The surface covered here is a mostly helical patch on an HD domain-containing protein from Pedobacter, mixing nonpolar, polar and charged side chains. The binder is a nanobody, numbered sequentially along its chain. All structures and binding changes below are computed, and none has been checked by experiment.

Target: MNTKTPINVHDSGKGMFNTRSGLLVDFNNPKAEMIISEDIAHALSRICRFGGHTLGHYSVAAHSLLVAALAPEGMKLEALMHDAAEAYVGDVIKPLKNLLGEVYESIEHAFESVIIEKYYLDGQLLKEIKKYDRCALEMEHAAYIKDDLSAYHHIHSLIVSEIGGNFQQYQLPEIFMCQLDKYQQQRLRNMEAPDNIYFI

Starting binder: QVQLQESGGGLVQPGGSLRLSCAASGSTISDFFAGWYRQDPGKGRELVALILPNDRIIYAGSVKGRFTISRDNAKNTVYLEMSSLKPEDTAVYYCNAFTTGREGSYRSFWGQGTQVTVSS

The predicted pose of the binder on its target:
């Protein structure tokens, strides 16, 4: 795709947007070929949780890794990808989202639907992820809004354990991609093996 | 207030075994996250093993297959069974219990630590 146009050319496309990779995304009609994992990993690593009101930097990518660390083995792919649409529509805090209403929510759902289909995410497992997402939220609020050092250590330790090593925020795009590949391969192996995780 | 008391640390030869215990008092911790962290001098604490409220268990990669965490809710106690111990397992081991509740009720409690030394 040609990227000659400067950033933020909203009126020319009526909801068109160039991503970091140069792909042109249509907010009115998102399609699978407009969405790639590299753009998701890049954007989620730069989008701050809690509208950016944390003491230090804490990204949606880090949040996604924490939810994956908390989630059972059979739903880590869904955990990692549960907020992937935010790479396109942003992480809008709940009070503001409620005020924006159905226009914003329909666009968000359109991206969610395309991502679910492209990555073969299971809708029932995505519902089950919500309890791990709430657990992560409470730890994150304690750590990054209330500055609780123990909560910070718990979050960091869980992510380190999940990814198999220490990390810095700038490394999260590559780490996110690595974990995505790992969980996709685990899903493929589980589909080939007769065990209860896949069929329950 | 939850109070945690570790026991079972000590000096052991490489290849040996130890069993750490963490007795909780003040409140039950049966529905908490509960586990063990360890700390080398001059470094931060790292997770060793954690039991989640739904009884799922997370191990650090460096101890998987050698350590076993368990909990006895009747005794309000968490255990770490350590086997095939290596010099790099030498550290102060801390028991931790924390809870996340509805309405933002995160709370975390630490023991004072117990020394494990694996002589090379």
């Amino acid at each position: 795709m040609n990227t000659k146009t400067p950033i933020n050319v909203h009126d020319s496309g009526k909801g068109m947007f160039n991503t970091r990779s140069g792909l042109l995304v249509d907010f009115n009609n998102p399609k699978a070929e407009m969405i790639i994992s590299e753009d998701i990993a890049h954007a989620l690593s730069r989008i701050c949780r809690f509208g950016g009101h944390t003491l230090g930097h804490y990204s949606v990518a880090a949040h996604s890794l924490l939810v994956a660390a908390l989630a059972p083995e059979g739903m880590k792919l869904e955990a990692l990808m549960h907020d992937a649409a935010e790479a396109y529509v942003g992480d809008v805090i709940k009070p503001l989202k409620n005020l924006l209403g159905e226009v914003y929510e329909s666009i968000e759902h359109a991206f969610e639907s395309v991502i679910i289909e492209k990555y073969y995410l299971d809708g029932q497992l995505l519902k089950e992820i919500k309890k791990y997402d709430r657990c992560a939220l409470e730890m994150e609020h304690a750590a990054y809004i209330k500055d609780d050092l123990s909560a910070y250590h718990h979050i960091h330790s869980l992510i380190v354990s999940e990814i198999g090593g220490n990390f810095q925020q700038y490394q999260l795009p590559e780490i996110f991609m690595c974990q995505l590949d790992k969980y996709q391969q685990q899903r493929l192996r589980n589909m080939e093996a007769p065990d209860n995780i896949y069929f329950i | 207030q939850v109070q945690l008391q570790e026991s079972g640390g000590g000096l052991v030869q490489p290849g040996g075994s130890l069993r750490l215990s963490c007795a909780a008092s003040g409140s039950t911790i049966s529905d908490f996250f509960a586990g063990w962290y360890r700390q080398d001098p001059g470094k931060g604490r790292e997770l060793v093993a954690l039991i989640l409220p739904n009884d799922r268990i997370i191990y650090a990669g460096s101890v998987k297959g050698r350590f076993t965490i368990s909990r006895d809710n009747a005794k309000n106690t968490v255990y770490l069974e350590m086997s095939s111990l290596k010099p790099e397992d030498t550290a102060v081991y801390y028991c931790n219990a924390f809870t996340t509740g509805r309405e933002g009720s995160y709370r975390s409690f630490w023991g004072q630590g117990t020394q494990v030394t694996v002589s090379s």

The first variant is A34S+I57L+Y106F. The binder's Ala34 (CDR1) and Ile57 (CDR2) make no lasting target contact. Its Tyr106 (CDR3) lies against the target's Ala142, Asp148, Ala151 and His154, hydrogen bonding to His154 and the Ala151 backbone. With these replacements, the target is predicted to be engaged far worse than by the starting design. Ser34 and Leu57 stay off the target, while Phe106 touches Met139, Ala142 and Ala151 but leaves His154. The missing hydroxyl may matter, though the other replacements could also shift the loops.

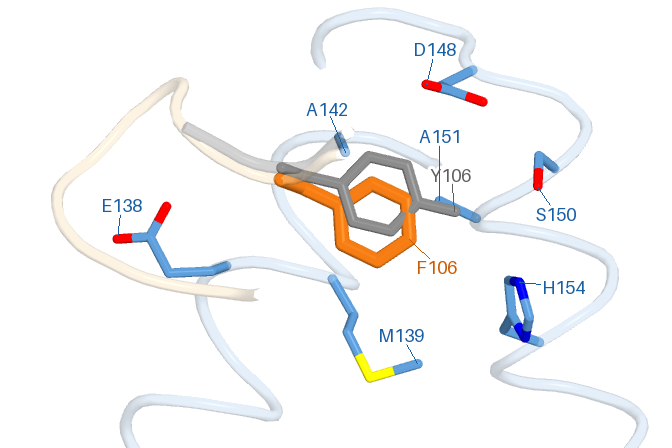
Y106F near the target's Ala142, Ala151 and His154, with the old side chain gray, the new one orange and target residues blue. Throughout, dashed lines are the polar contacts of just the one model drawn; the description keeps to bonds found in a majority of the models.

Y106F alone removes just the hydroxyl that bonds to the target's Ala151 and His154. Predicted binding goes down. The ring keeps its neighbors and adds Met139, so the lost hydrogen bonds are the likely cost in this setting. The milder drop suggests that A34S or I57L adds to the previous loss.

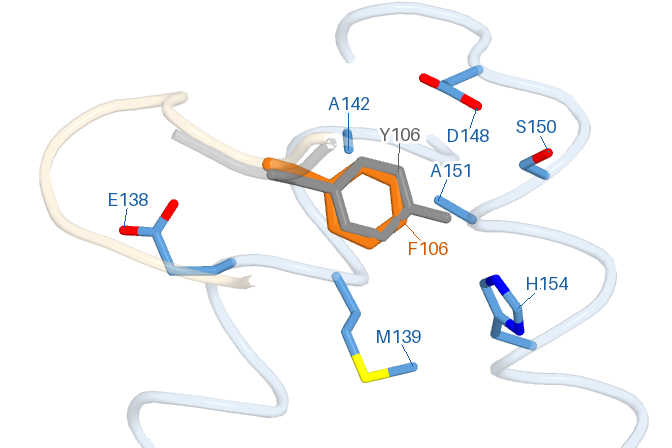
Y106F with the target's Met139, Ala142, Asp148, Ala151 and His154.

E103G removes a CDR3 carboxylate that grazes the target's Glu138. The computed effect on binding is favorable, making this the best design so far. Gly103 has no lasting contact, so the gain plausibly comes from relieving repulsion between acids or letting the loop bend more freely.

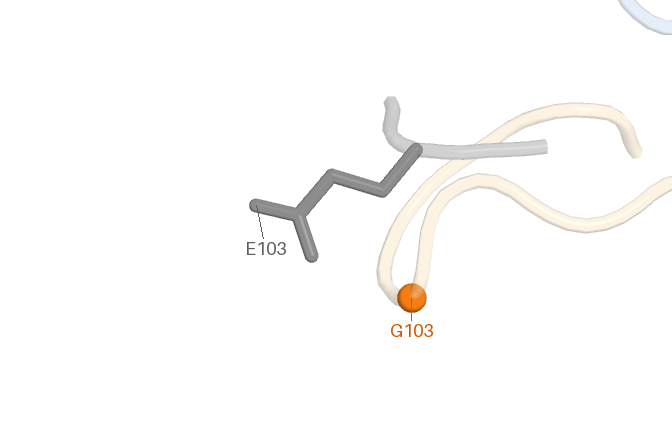
E103G, with the old binder laid onto the new pose and no target residue close enough to draw.

With Gly103 carried forward, Y106V replaces the ring that now sits against the target's Met139, Ala142, Ala151 and His154. The prediction is a large impairment, and the binder cannot be placed reliably. Valine is probably too short to span this surface, and its side chain offers no hydrogen bond.

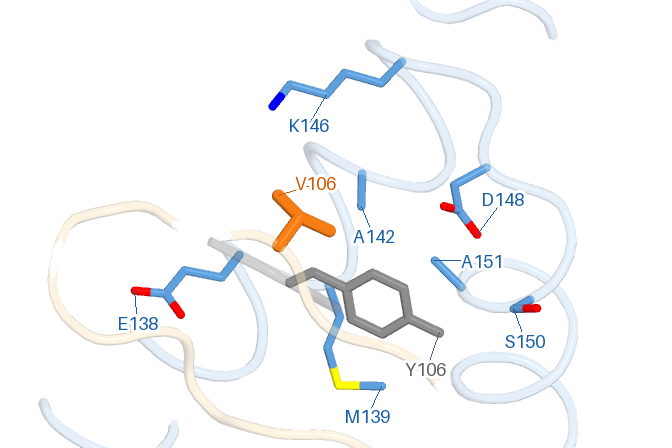
Y106V laid onto the earlier pose, near the target's Met139, Ala142 and Ala151.

F33W+Y106K+S108Y changes that tyrosine along with CDR1's Phe33, which rests on the target's Leu70 and Cys135, and CDR3's Ser108, which hydrogen bonds to His154. Modelled engagement is far worse than for the best design so far, with no dependable binding geometry. Larger rings might crowd the interface, and lysine puts a charge on a largely nonpolar patch, but the effects cannot be separated.

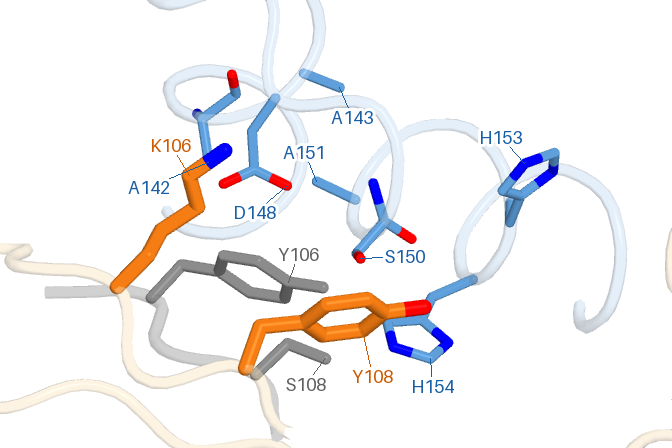
Y106K and S108Y laid onto the earlier pose, near the target's Ser150, Ala151 and His154.

In I58Y+F98N, the binder's Ile58 (CDR2) only brushes the target's Ala69, Leu158 and Ser161, whereas Phe98 (CDR3) presses against Met139 and His154. Predicted binding falls steeply, and no clear pose emerges. A small amide is likely a poor substitute for a ring beside methionine, although the bulkier Tyr58 may contribute.

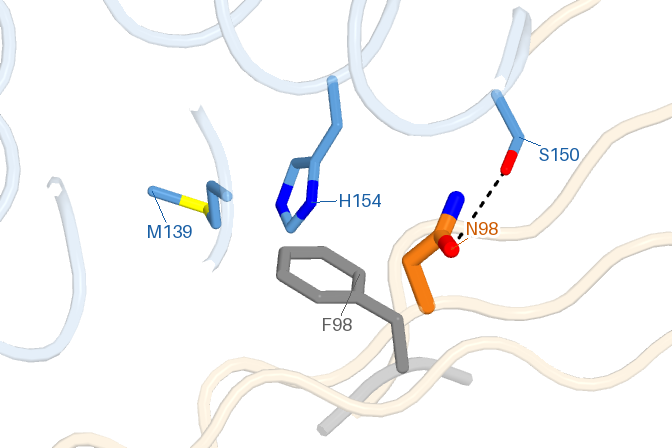
F98N with the target's Met139, Ser150 and His154.

F98I+Y106I exchanges both CDR3 rings that meet the target's Met139 and His154 for branched aliphatic side chains. The computed effect is strongly unfavorable, leaving the binder's position uncertain. Both positions remain hydrophobic, which suggests that at least one needs the reach or flat face of a ring.

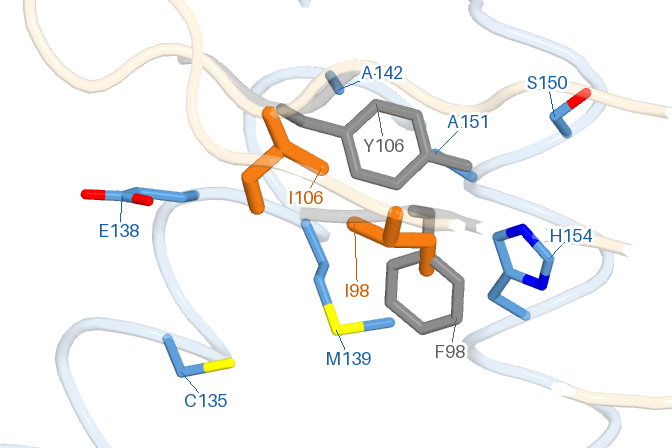
F98I and Y106I laid onto the earlier pose, near the target's Met139, Ala142 and His154.

Y59L+F98L+G104L pairs another replacement of Phe98, the partner of the target's Met139 and His154, with two peripheral ones. The binder's Tyr59 (CDR2) skims Ser161, and Gly104 (CDR3) skims Glu138. A large impairment is predicted, without a trustworthy pose. Phe98 has the most contact to lose and is the natural suspect, but it is not isolated here.

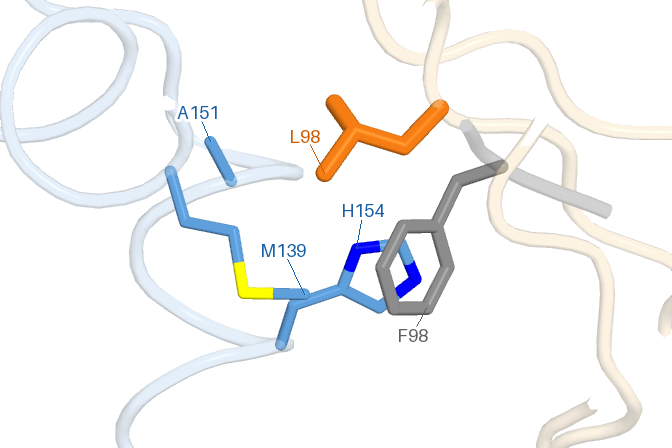
F98L with the target's Met139, Ala151 and His154.

F98Y+S108V adds a hydroxyl to the ring against the target's Met139 and His154, and removes the serine hydroxyl bonded to His154. The target is predicted to be engaged far worse, and the model settles on no convincing arrangement. There may be no room for the added hydroxyl, or the serine's hydrogen bond may be hard to spare.

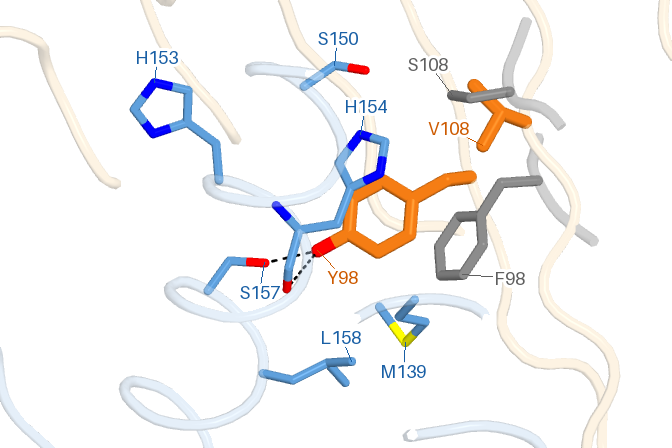
F98Y and S108V with the target's Met139, Ser150, His153 and His154.

N54D+G104Y alters two light contacts: CDR2's Asn54 now only grazes the target's Pro72 and Tyr132, and Gly104 grazes Glu138. Predicted binding goes up, and both replacements join the best design so far. Asp54 is just in reach of Tyr132, and Tyr104 of Glu138, so the contacts do not explain the gain. Attraction between Asp54 and the target's nearby Lys131 is one possibility.

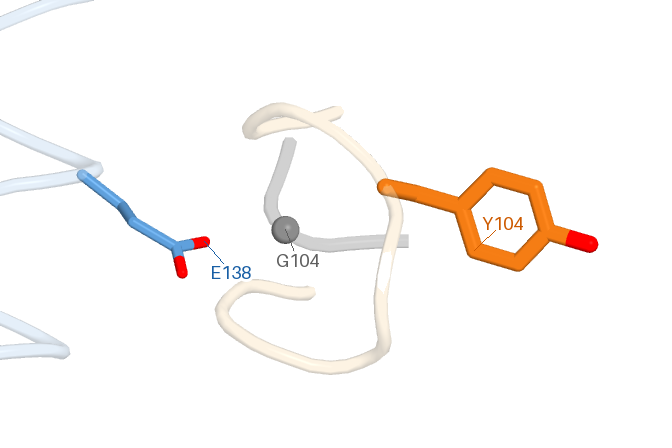
G104Y beside the target's Glu138.

Y104G takes away that ring, with its slight contact to the target's Glu138, while keeping Asp54. The computed effect is about nil, and Tyr104 stays in the best design so far. Glycine brushes Glu138 much as tyrosine does, which points to N54D as the main source of the preceding gain.

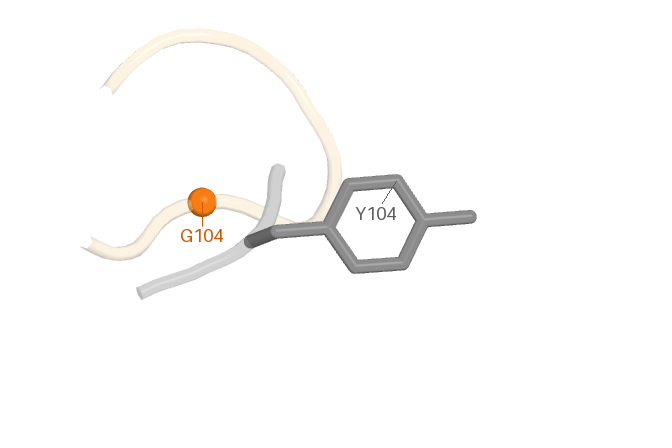
Y104G, with no target residue close enough to draw.

T100Y enlarges a CDR3 residue nestled against the target's Cys135 and Glu138. The prediction is a major impairment. Tyr100 has the same partners, but the binder's framework Tyr37 loses contact with the target's Ser157. The ring may wedge the binder away from a surface that threonine already fits.

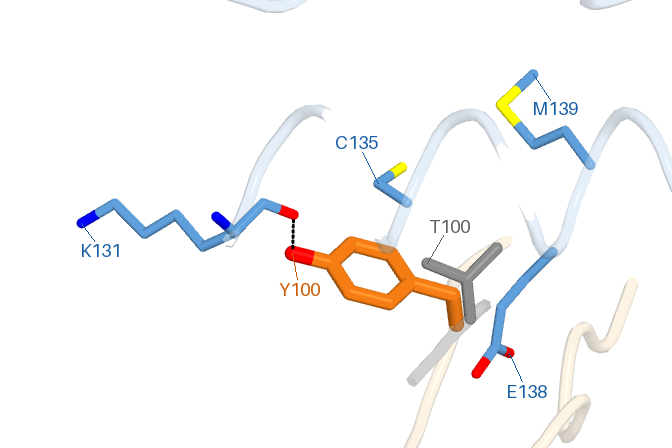
T100Y with the target's Lys131, Cys135, Glu138 and Met139.

In R56L+S105Y, CDR2's Arg56 starts out hydrogen bonded to the backbone of the target's Leu70 and Ala71 and resting on Pro72, while CDR3's Ser105 is at the edge of Lys146. Modelled engagement is far worse. Leu56 only brushes the arginine's partners, and Tyr105 holds no contact. Leucine's side chain cannot hydrogen bond to exposed backbone, a likely cost, though S105Y may share responsibility.

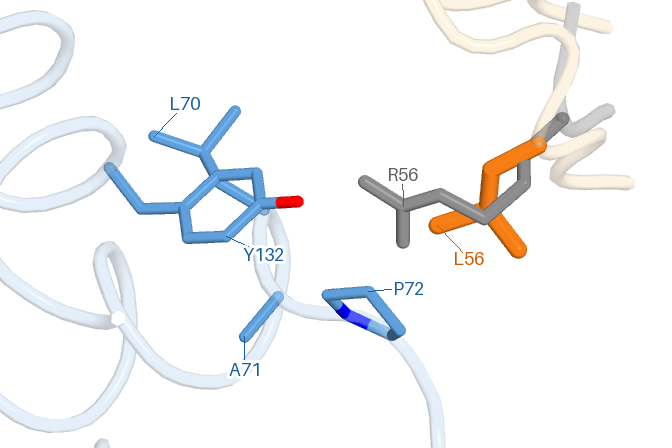
R56L with the target's Leu70, Ala71, Pro72 and Tyr132.

Y104F+Y106R+S108G changes CDR3's light contact with the target's Glu138, its ring over Ala142 and Ala151, and the hydrogen bonds that Tyr106 and Ser108 make to His154. Predicted binding drops sharply, and the binder has no reliable placement. Since position 104 tolerates even glycine, the replacements facing His154 are the likelier cause.

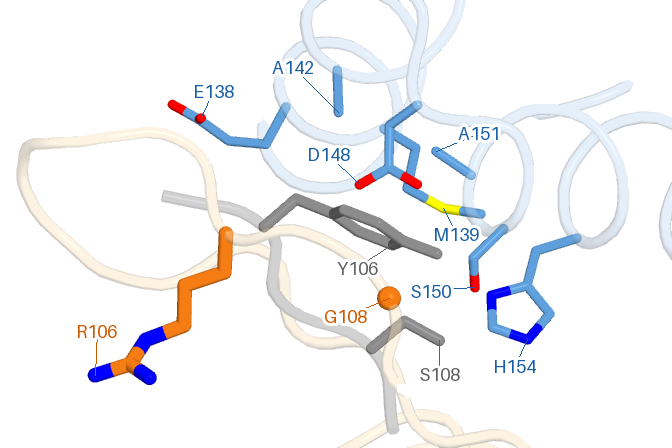
Y106R and S108G with the target's Asp148, Ser150, Ala151 and His154.

R56N+R102G+Y106F replaces the arginine bonded to the backbone of the target's Leu70 and Ala71, a CDR3 arginine with no lasting contact, and the tyrosine bonded to Ala151 and His154. The computed effect is favorable, and all three replacements are carried forward. Asn56 keeps the Leu70 hydrogen bond and the Pro72 contact, Gly102 grazes Glu138, and Phe106 lies across Ala142, Asp148, Ser150, Ala151 and His154.

The interface also shifts. The binder's Asp54 gains a salt bridge to Lys131 and a hydrogen bond to Tyr132, and its Leu52 meets Tyr132. Meanwhile its Tyr37 and Leu47 leave Ser157, and its Asn96 stops bonding to His154. Perhaps the shorter Asn56 lets CDR2 settle closer, but no replacement can be credited individually. Y106F alone is unfavorable in the starting design, so it may suit the new setting or simply be outweighed.

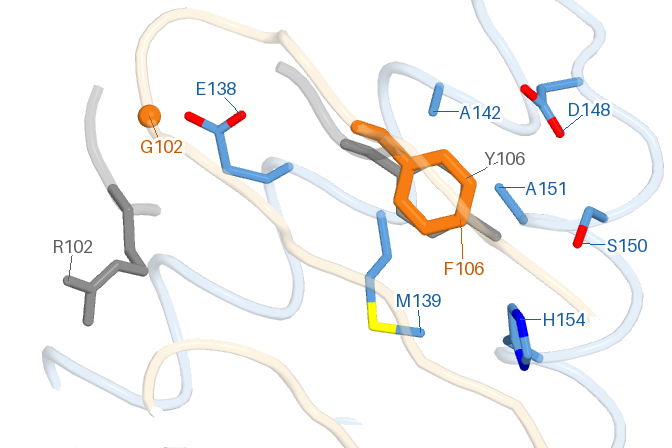
Y106F and R102G with the target's Glu138, Ala142, Asp148, Ala151 and His154.

N56V+N96T+F106N replaces the amide bonded to the target's Leu70 backbone, a CDR3 asparagine now only near His154, and the ring spanning Ala142 to His154. A large impairment is predicted. Val56 touches Pro72 and Tyr132 without the hydrogen bond, Thr96 leans on His154, and Asn106 merely skims Glu138 and Asp148. Elsewhere, the binder's Tyr37 and Gly101 gain contacts, while its Tyr104 and Ser108 lose hydrogen bonds to Glu138 and Ser150. The gains apparently cannot offset the missing ring and bonds.

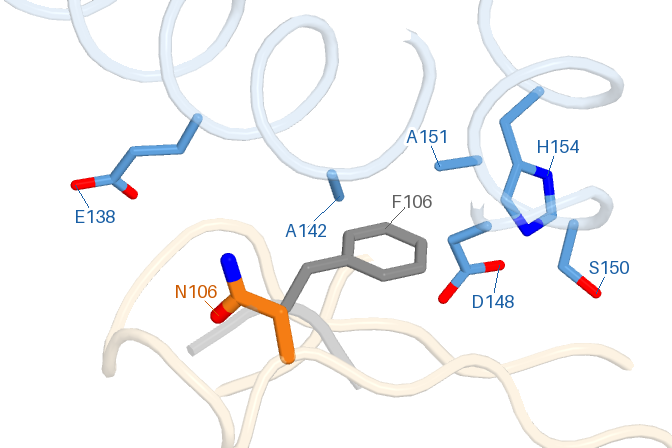
F106N with the target's Glu138, Ala142, Asp148 and His154.

A34T adds a little bulk at a CDR1 position with no lasting target contact. Modelled engagement is about equal to that of the best design so far, which keeps Ala34. Thr34 also stays off the target, consistent with the lack of effect.

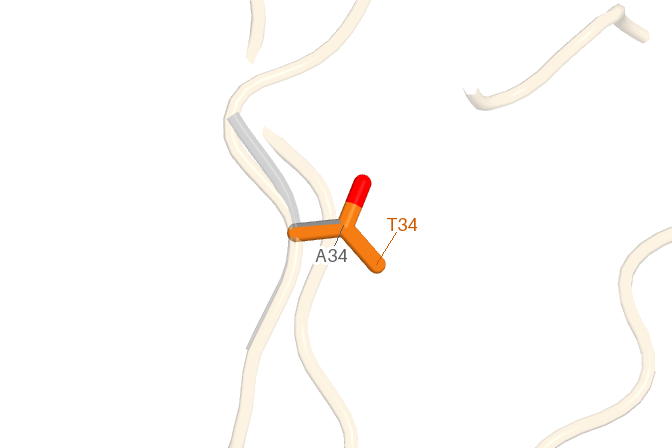
A34T, with no target residue close enough to draw.

S108R puts a long, charged side chain where the binder's serine hydrogen bonds to the target's Ser150 and His154. Predicted binding falls a long way, and no credible pose remains. This single replacement suggests that arginine is too large for the site or cannot reproduce the serine's short-range bonds.

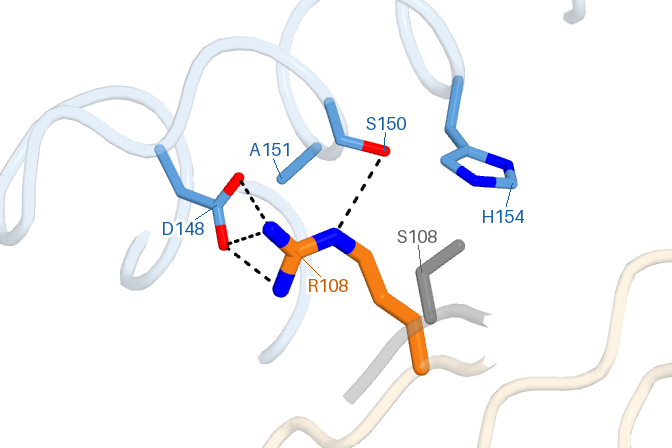
S108R with the target's Asp148, Ser150, Ala151 and His154.

The best design overall carries N54D+R56N+R102G+E103G+G104Y+Y106F. It is predicted to bind far better than the starting design, with a confidently modelled interface.

Final binder: QVQLQESGGGLVQPGGSLRLSCAASGSTISDFFAGWYRQDPGKGRELVALILPDDNIIYAGSVKGRFTISRDNAKNTVYLEMSSLKPEDTAVYYCNAFTTGGGYSFRSFWGQGTQVTVSS

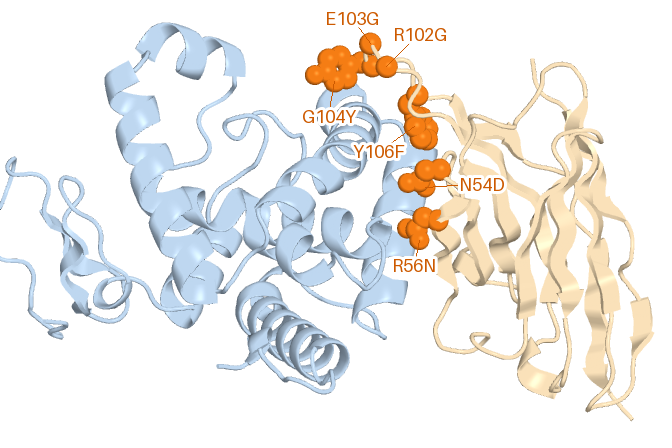
The final complex, with the target pale blue, the binder pale orange and the side chains that differ from the start as orange spheres.

The predictions favor a binder that surrounds the target's His154 and neighboring Met139 with aromatic rings and well-placed hydroxyls. That means a tyrosine or phenylalanine at binder position 106, Phe98, a small polar Ser108, and the framework's Tyr37 and Trp110. Every variant without an aromatic at 106, or with Phe98 or Ser108 replaced, is predicted to bind far worse, although Phe98 is never changed alone.

Around the target's Cys135 and Glu138, the predictions favor keeping Phe33, a compact Thr100, and glycine over glutamate at 103. The backbones of the binder's Gly103 and Tyr104 end up hydrogen bonding to Glu138. Tyr104 also meets Leu137 and His141, though its ring makes little difference when tested in an earlier design.

On the CDR2 side, the favored arrangement has Asp54 facing the target's Lys131 and Tyr132, Leu52 and Ile58 against Tyr132 and Leu70 respectively, and a hydrogen bond donor at 56 for the Leu70 backbone. The choices to avoid, going by these predictions, are non-aromatic residues at 106, bulk at 100 or 108, an acid at 103, and probably a purely aliphatic side chain at 56.